User: Here is the target, a Nudix hydrolase domain-containing protein from Bergeyella zoohelcum: MKNIPHQFSIRVYGCAVKDSHVLVSHEHYQGSYFTKFPGGGVEFGEGLHDALIREWKEEMGLDISIQAHFYTQDFFQSSAFDATVQIVTVYYLVDILNEKQLEILDHRLQEVRWLPISSENPMTFPVDQLVLEKLKSTFLL
And here is the starting minibinder: MSKEEQLEEELKKFKRQVGALIRKHRRRIARAKKFGPGLIEEYTREFIENMREVINNFIDFLKRLF

This is the structural model for those sequences.
């Protein structure tokens, strides 16, 4: 009866990998802080690539080139902030085209930093934790 | 950092955040006309919520600085 999802949110994230580092964001929402990969929700009329390019531009002023699909979440997940929303997340490997133009444009975005992929996993959400572990397997070995 | 430097830095941040919200809202309204007017109300509600957060954060900063 309660906590039953009745809508989907498709979210897309980018993993920019450079020199054994990956770009992560530190965000704040509703009194909580999160370490995440940058991205956001797909809007009606967008493909996954369009949504990811738009999100990186809107949040950080960054232009990206999408290099490859990396991971699609294959387990059930609801929103930490709204249990009526079921989330499906998709991750791409991306290259940043204008890194020197980085700006913090989104009010929930506190900072953006290059995280050593070898770091003890600081990601807040389980799916992001799994993706960082996959990045370790892919780029450190 | 002096109070004057802190205020200037926060004013620049506030301006950027407000500008980003306005640009996003204009884009979302334009898209909503294409895919259904029901989205306009939802997007406007989100815009109001986000703008309230930005304004409240700035007001809270001013209260703490002075």
How does it sit?

Reply: The binder's first helix lays Arg27, Arg28 and Arg31 against an acidic area that includes the target's Glu43 and Glu58. Binder Phe35 and Leu39 cover target Phe44, while Gln17, Ala20 and the second helix's Asn50, Glu53 and Val54 meet the target loop from Leu105 to Arg108. All structures and binding outcomes here are a model's predictions, not measurements.

User: What happens with F35L and L39Q in the binder?

Reply: Predicted binding is essentially unchanged, so the start remains the current lead. In the first helix, Phe35 rests on target Phe44 and Gly45, whereas the smaller leucine only grazes Phe44. Gln39 loses Leu39's contact with that ring. Binder Lys24 now meets target Glu58, possibly compensating.

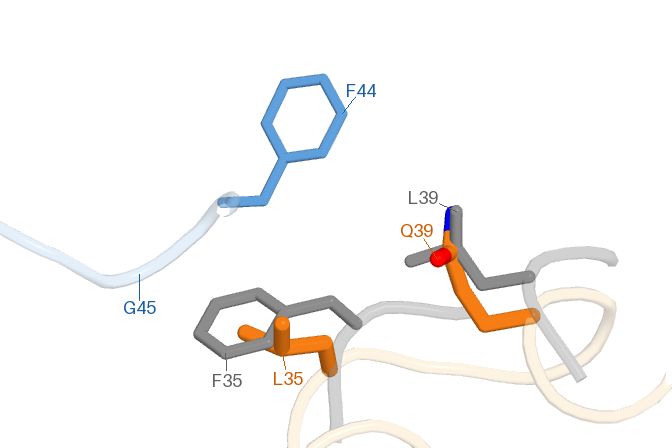
F35L and L39Q by target Phe44 and Gly45, with old side chains gray, new ones orange and target residues blue. Only one of the repeated predictions is pictured each time, with dashes for its possible hydrogen bonds; the text counts only contacts that most of the models share.

User: And V18T with N50D?

Reply: This mutant ranks better and becomes the current lead. Position 18 has no lasting target contact either way. Asp50 still lies against target His107 and turns Asn50's hydrogen bond to target Arg108 into a salt bridge, though binder Glu53 loses its own. The new charge pairing is a plausible cause, but neither edit appears alone.

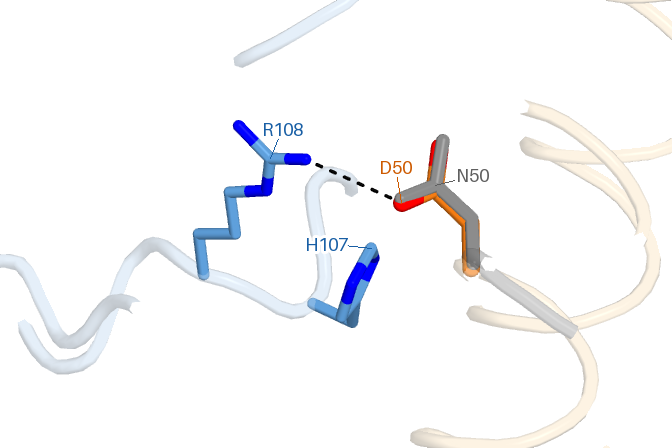
N50D beside target His107 and Arg108.

User: How about A20L and E53L?

Reply: Predicted binding is reduced. Leu20 touches target Leu105 as alanine does, but binder Arg16 loses its contact there. Leu53 gives up Glu53's packing and hydrogen bond with target His107. A leucine side chain cannot hydrogen-bond, which may explain part of the loss.

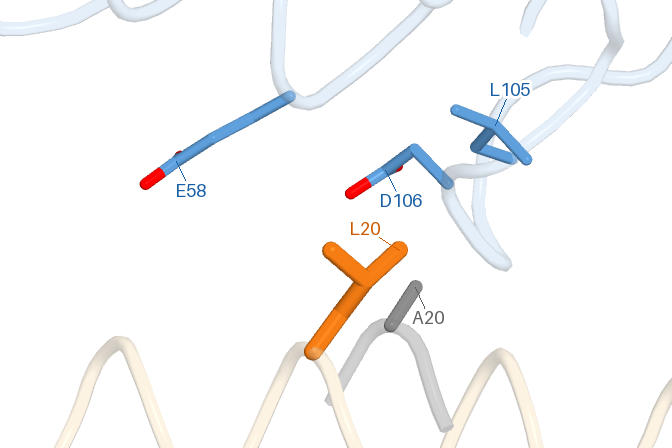
A20L with target Glu58, Leu105 and Asp106.

User: What about R28I with R31E?

Reply: The mutant is far less likely to bind, by the model, which cannot place it reliably. In the current lead, both arginines form salt bridges with target Glu43, and Arg31 also pairs with target Glu46. Removing one positive charge and reversing the other probably sets the helix against this acidic loop.

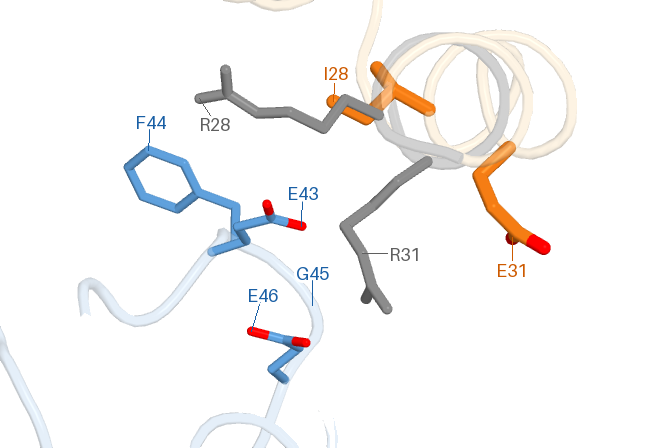
R31E and R28I by target Glu43, Phe44, Gly45 and Glu46.

User: Suppose the edits are F35V and V54P.

Reply: They are computed to be strongly unfavorable, leaving no trustworthy arrangement. Valine has less reach than Phe35 toward target Phe44 and Gly45. Proline replaces a valine resting on target His107 and may distort the second helix, since it lacks a backbone NH. Either could be responsible.

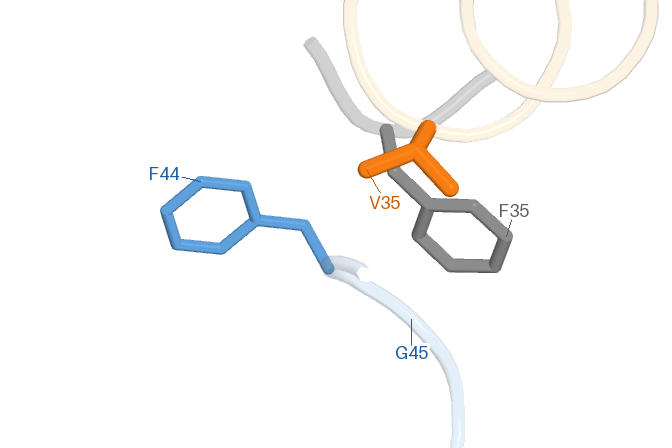
F35V near target Phe44 and Gly45.

User: What do R27H and R28Y do?

Reply: The mutant ranks far worse, and its placement is uncertain. Binder Arg27 bridges to target Glu43 and Glu58, and Arg28 to Glu43. Histidine and tyrosine are mostly uncharged, so losing both positive charges together is a likely cause.

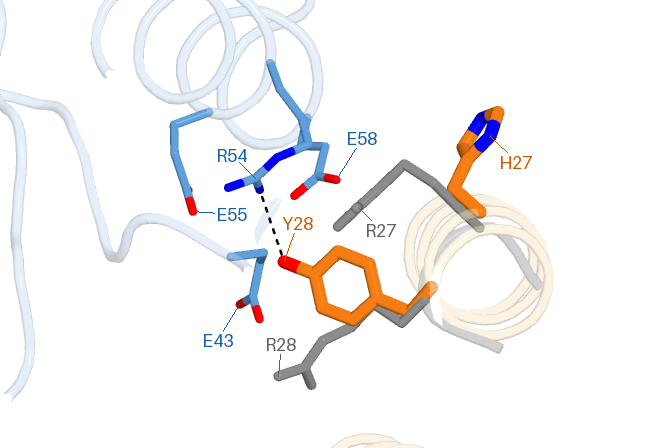
R27H and R28Y with target Glu43, Arg54, Glu55 and Glu58.

User: And Q6R plus I29M?

Reply: Predicted binding is about the same, and the current lead stays. Both positions lie in the first helix, without steady target contact before or after.

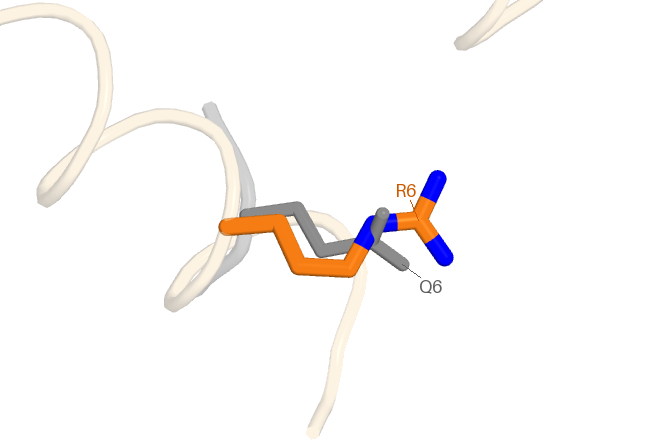
Q6R, with no target residue near enough to draw.

User: How does R27E with E53N fare?

Reply: The pair is predicted to destabilize the complex greatly, and no dependable structure emerges. Glu27 reverses a charge that pairs with target Glu43 and Glu58, while Asn53 shortens and neutralizes the side chain bonded to target His107. Their shares of the loss cannot be separated here.

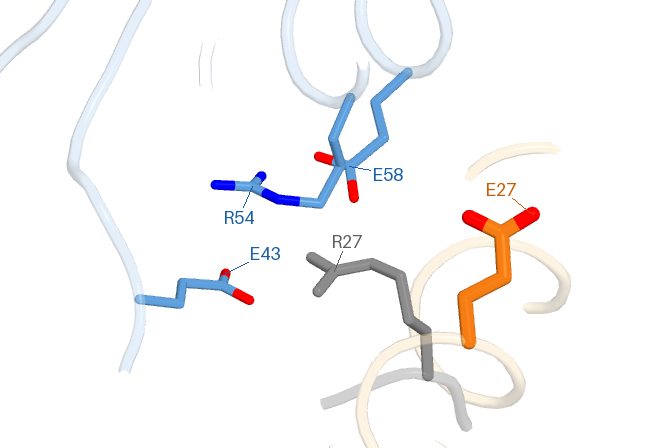
R27E among target Glu43, Arg54 and Glu58.

User: What about L21Q and G36A?

Reply: Predicted binding is improved, making this the current lead. Leu21 only brushes target His107, and Gln21 brushes both it and Asp106. In the loop between the binder's helices, Ala36 adds a methyl group against target Phe44, where glycine makes no steady contact. Binder Glu53 regains its salt bridge to target Arg108, and Arg31's backbone partner shifts from target Phe44 to Gly45. The added packing may help, though neither edit is isolated.

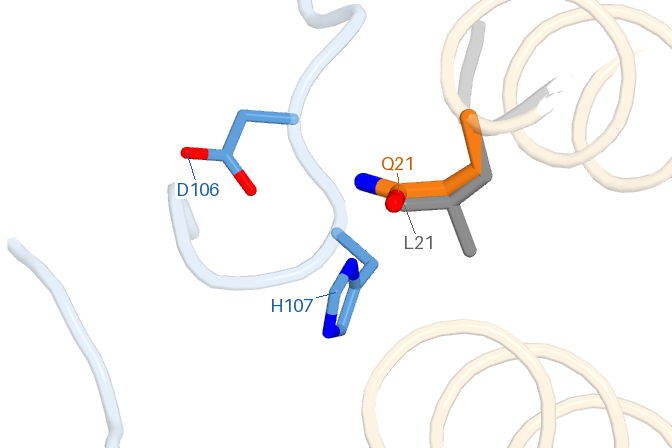
L21Q beside target Asp106 and His107.

User: And F35L, this time with N57V?

Reply: This combination ranks far worse. Leu35 only skims target Phe44 and Gly45, and Val57, in the second helix, loses Asn57's faint touch on target His107. Binder Ala36 leaves Phe44, and Arg31 loses its Gly45 hydrogen bond and its packing on target Glu43. F35L is tolerated in the earlier mutant, so either N57V or the changed surroundings may matter.

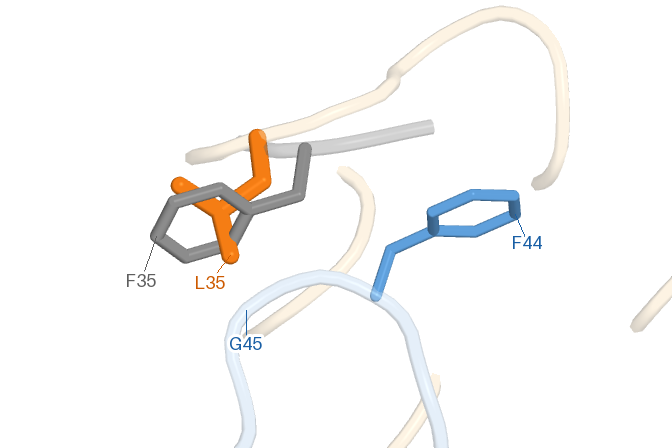
F35L by target Phe44 and Gly45.

User: What comes of Q17N with E53Q?

Reply: Predicted binding is sharply reduced. Asn17 still touches target His107. So does Gln53, but it trades Glu53's hydrogen bond to His107 and salt bridge to target Arg108 for a bond to the target's His28 backbone. Binder Ala20 and Arg28 also lose their links to target Leu105 and Glu43. Glutamine is close to glutamate in shape, so the missing charge is a reasonable suspect.

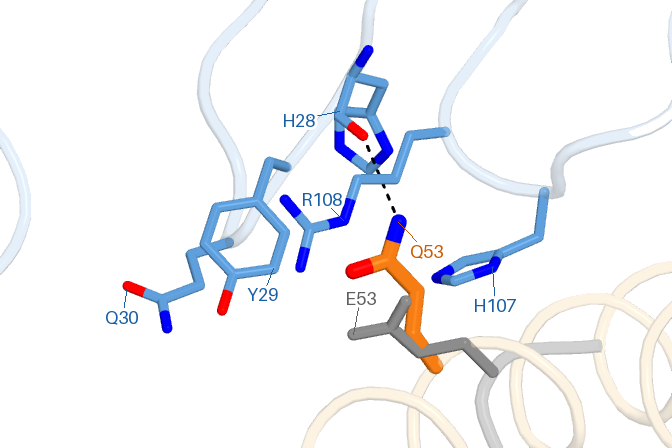
E53Q with target His28, Tyr29, Gln30, His107 and Arg108.

User: And Q17D with I29M?

Reply: The mutant is less likely to bind, by the model. Asp17 keeps Gln17's contact with target His107, but binder Ala20 leaves target Leu105 and Arg28 loses its salt bridge. Met29 stays off the interface and appears earlier without harm, which points to Asp17. A short acid may sit poorly near target Leu105 and Asp106.

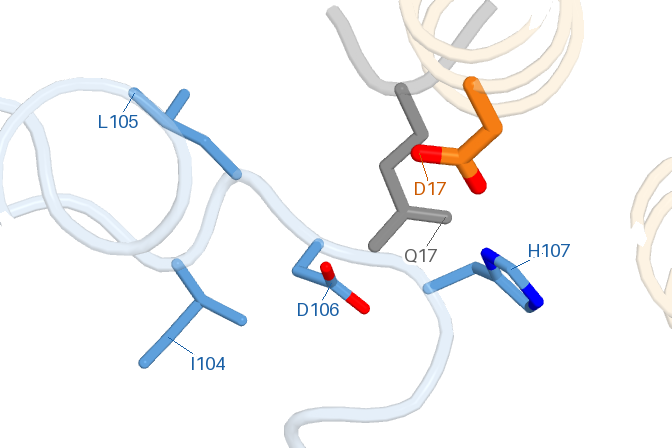
Q17D by target Ile104, Leu105, Asp106 and His107.

User: How about Q17M and V54R?

Reply: Predicted binding holds level, so the current lead stays. Met17 shifts from target His107 to Leu105 and Asp106, and the binder's new Arg54 lies on His107 as valine does. Binder Glu53 loses its hydrogen bond and salt bridge, so gains and losses may cancel.

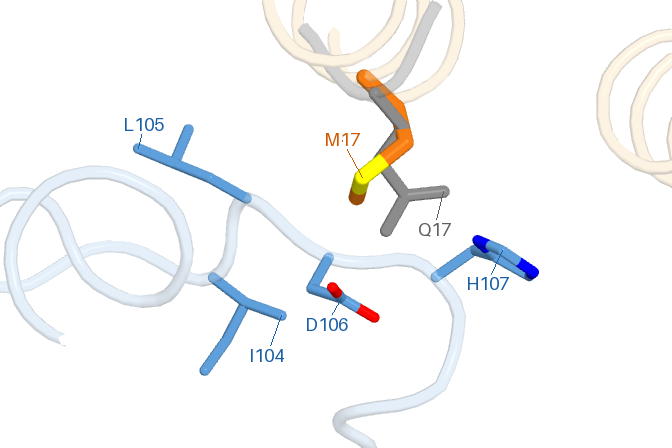
Q17M by target Ile104, Leu105, Asp106 and His107.

User: What happens with Q17F and R27E?

Reply: They are predicted to stabilize the complex, and this becomes the current lead. Where Gln17 meets target His107, Phe17 spreads across Ile104, Leu105, Asp106 and His107. Binder Arg16 gains packing on target Glu103 and a hydrogen bond to the Ile104 backbone. Glu27 gives up Arg27's salt bridges and sits near the like-charged target Glu58, though it removes a positive charge from beside target Arg54. The ring's broad coverage probably drives the gain, without proof. Evidently R27E can be tolerated, despite its earlier result with E53N.

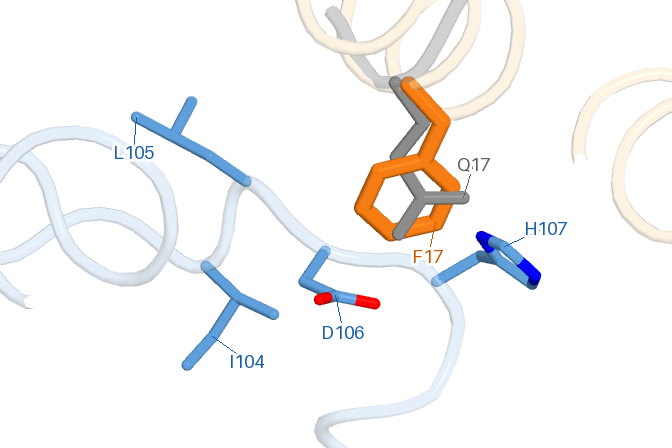
Q17F by target Ile104, Leu105, Asp106 and His107.

User: And R16I with R28H?

Reply: That mutant ranks worse. Ile16 keeps contact with target Leu105 but loses Arg16's salt bridge to Glu103 and hydrogen bond to Ile104. The binder's His28 still touches target Glu43, without Arg28's salt bridge. Both sites seem to prefer a long, positive side chain, though the edits come together.

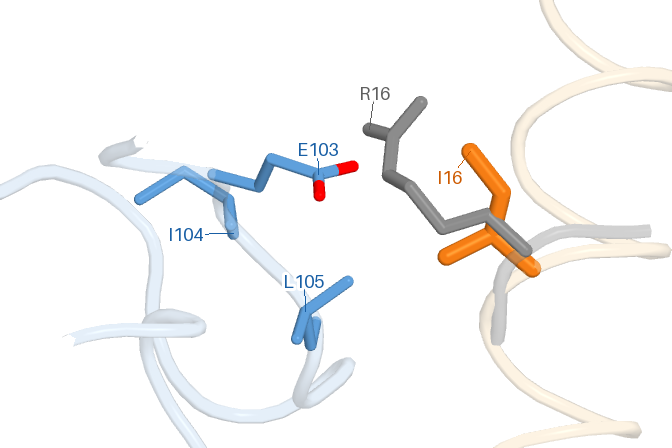
R16I beside target Glu103, Ile104 and Leu105.

User: What about F17M and R31N?

Reply: The pair is computed to be highly unfavorable. Met17 reaches the same target residues as Phe17. Asn31 bonds to the target's Phe44 backbone but loses Arg31's salt bridges to Glu43 and Glu46. Those lost charge pairs are the likelier cause, although the missing ring may contribute.

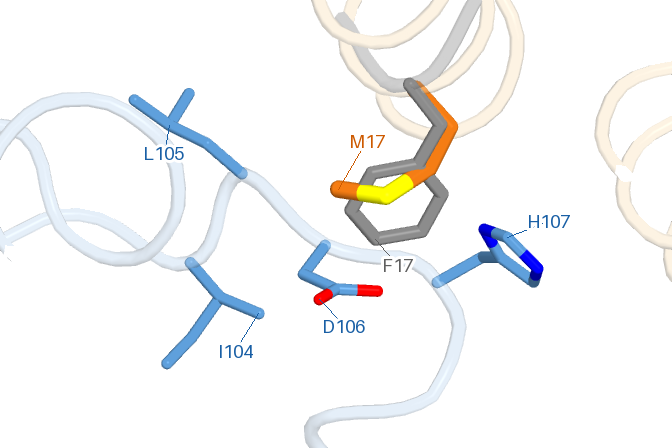
F17M by target Ile104, Leu105, Asp106 and His107.

User: Which design is best overall?

Reply: The one carrying Q17F, V18T, L21Q, R27E, G36A and N50D ranks far better than the start and has a confidently predicted interface: MSKEEQLEEELKKFKRFTGAQIRKHRERIARAKKFAPGLIEEYTREFIEDMREVINNFIDFLKRLF

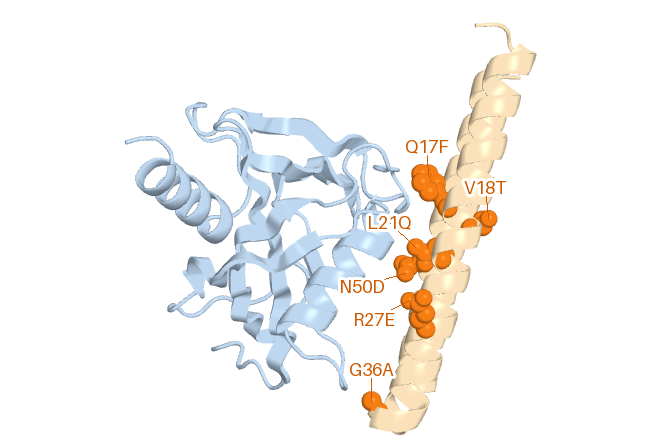
The final complex, with the target pale blue, the binder pale orange and side chains changed from the start as orange spheres.

User: So what does this target want from a binder?

Reply: The predictions favor a binder that holds two target loops. At the loop from Glu43 to Glu46, they favor arginines at binder positions 28 and 31, with Phe35, Ala36 and Leu39 supplying nonpolar cover for target Phe44. Position 27 need not be positive.

At the loop from Glu103 to Arg108, they favor a broad aromatic at binder position 17, Arg16 facing target Glu103, and a small Ala20 against target Leu105. Acidic Asp50 and Glu53 suit target Arg108, while Glu53 and Val54 lie against target His107.

They argue against removing the charge at binder positions 16, 28, 31 or 53, a short polar residue at 17, and proline in the second helix. Shrinking Phe35 is risky. Because every mutant carries paired edits, these preferences for single positions remain inferences.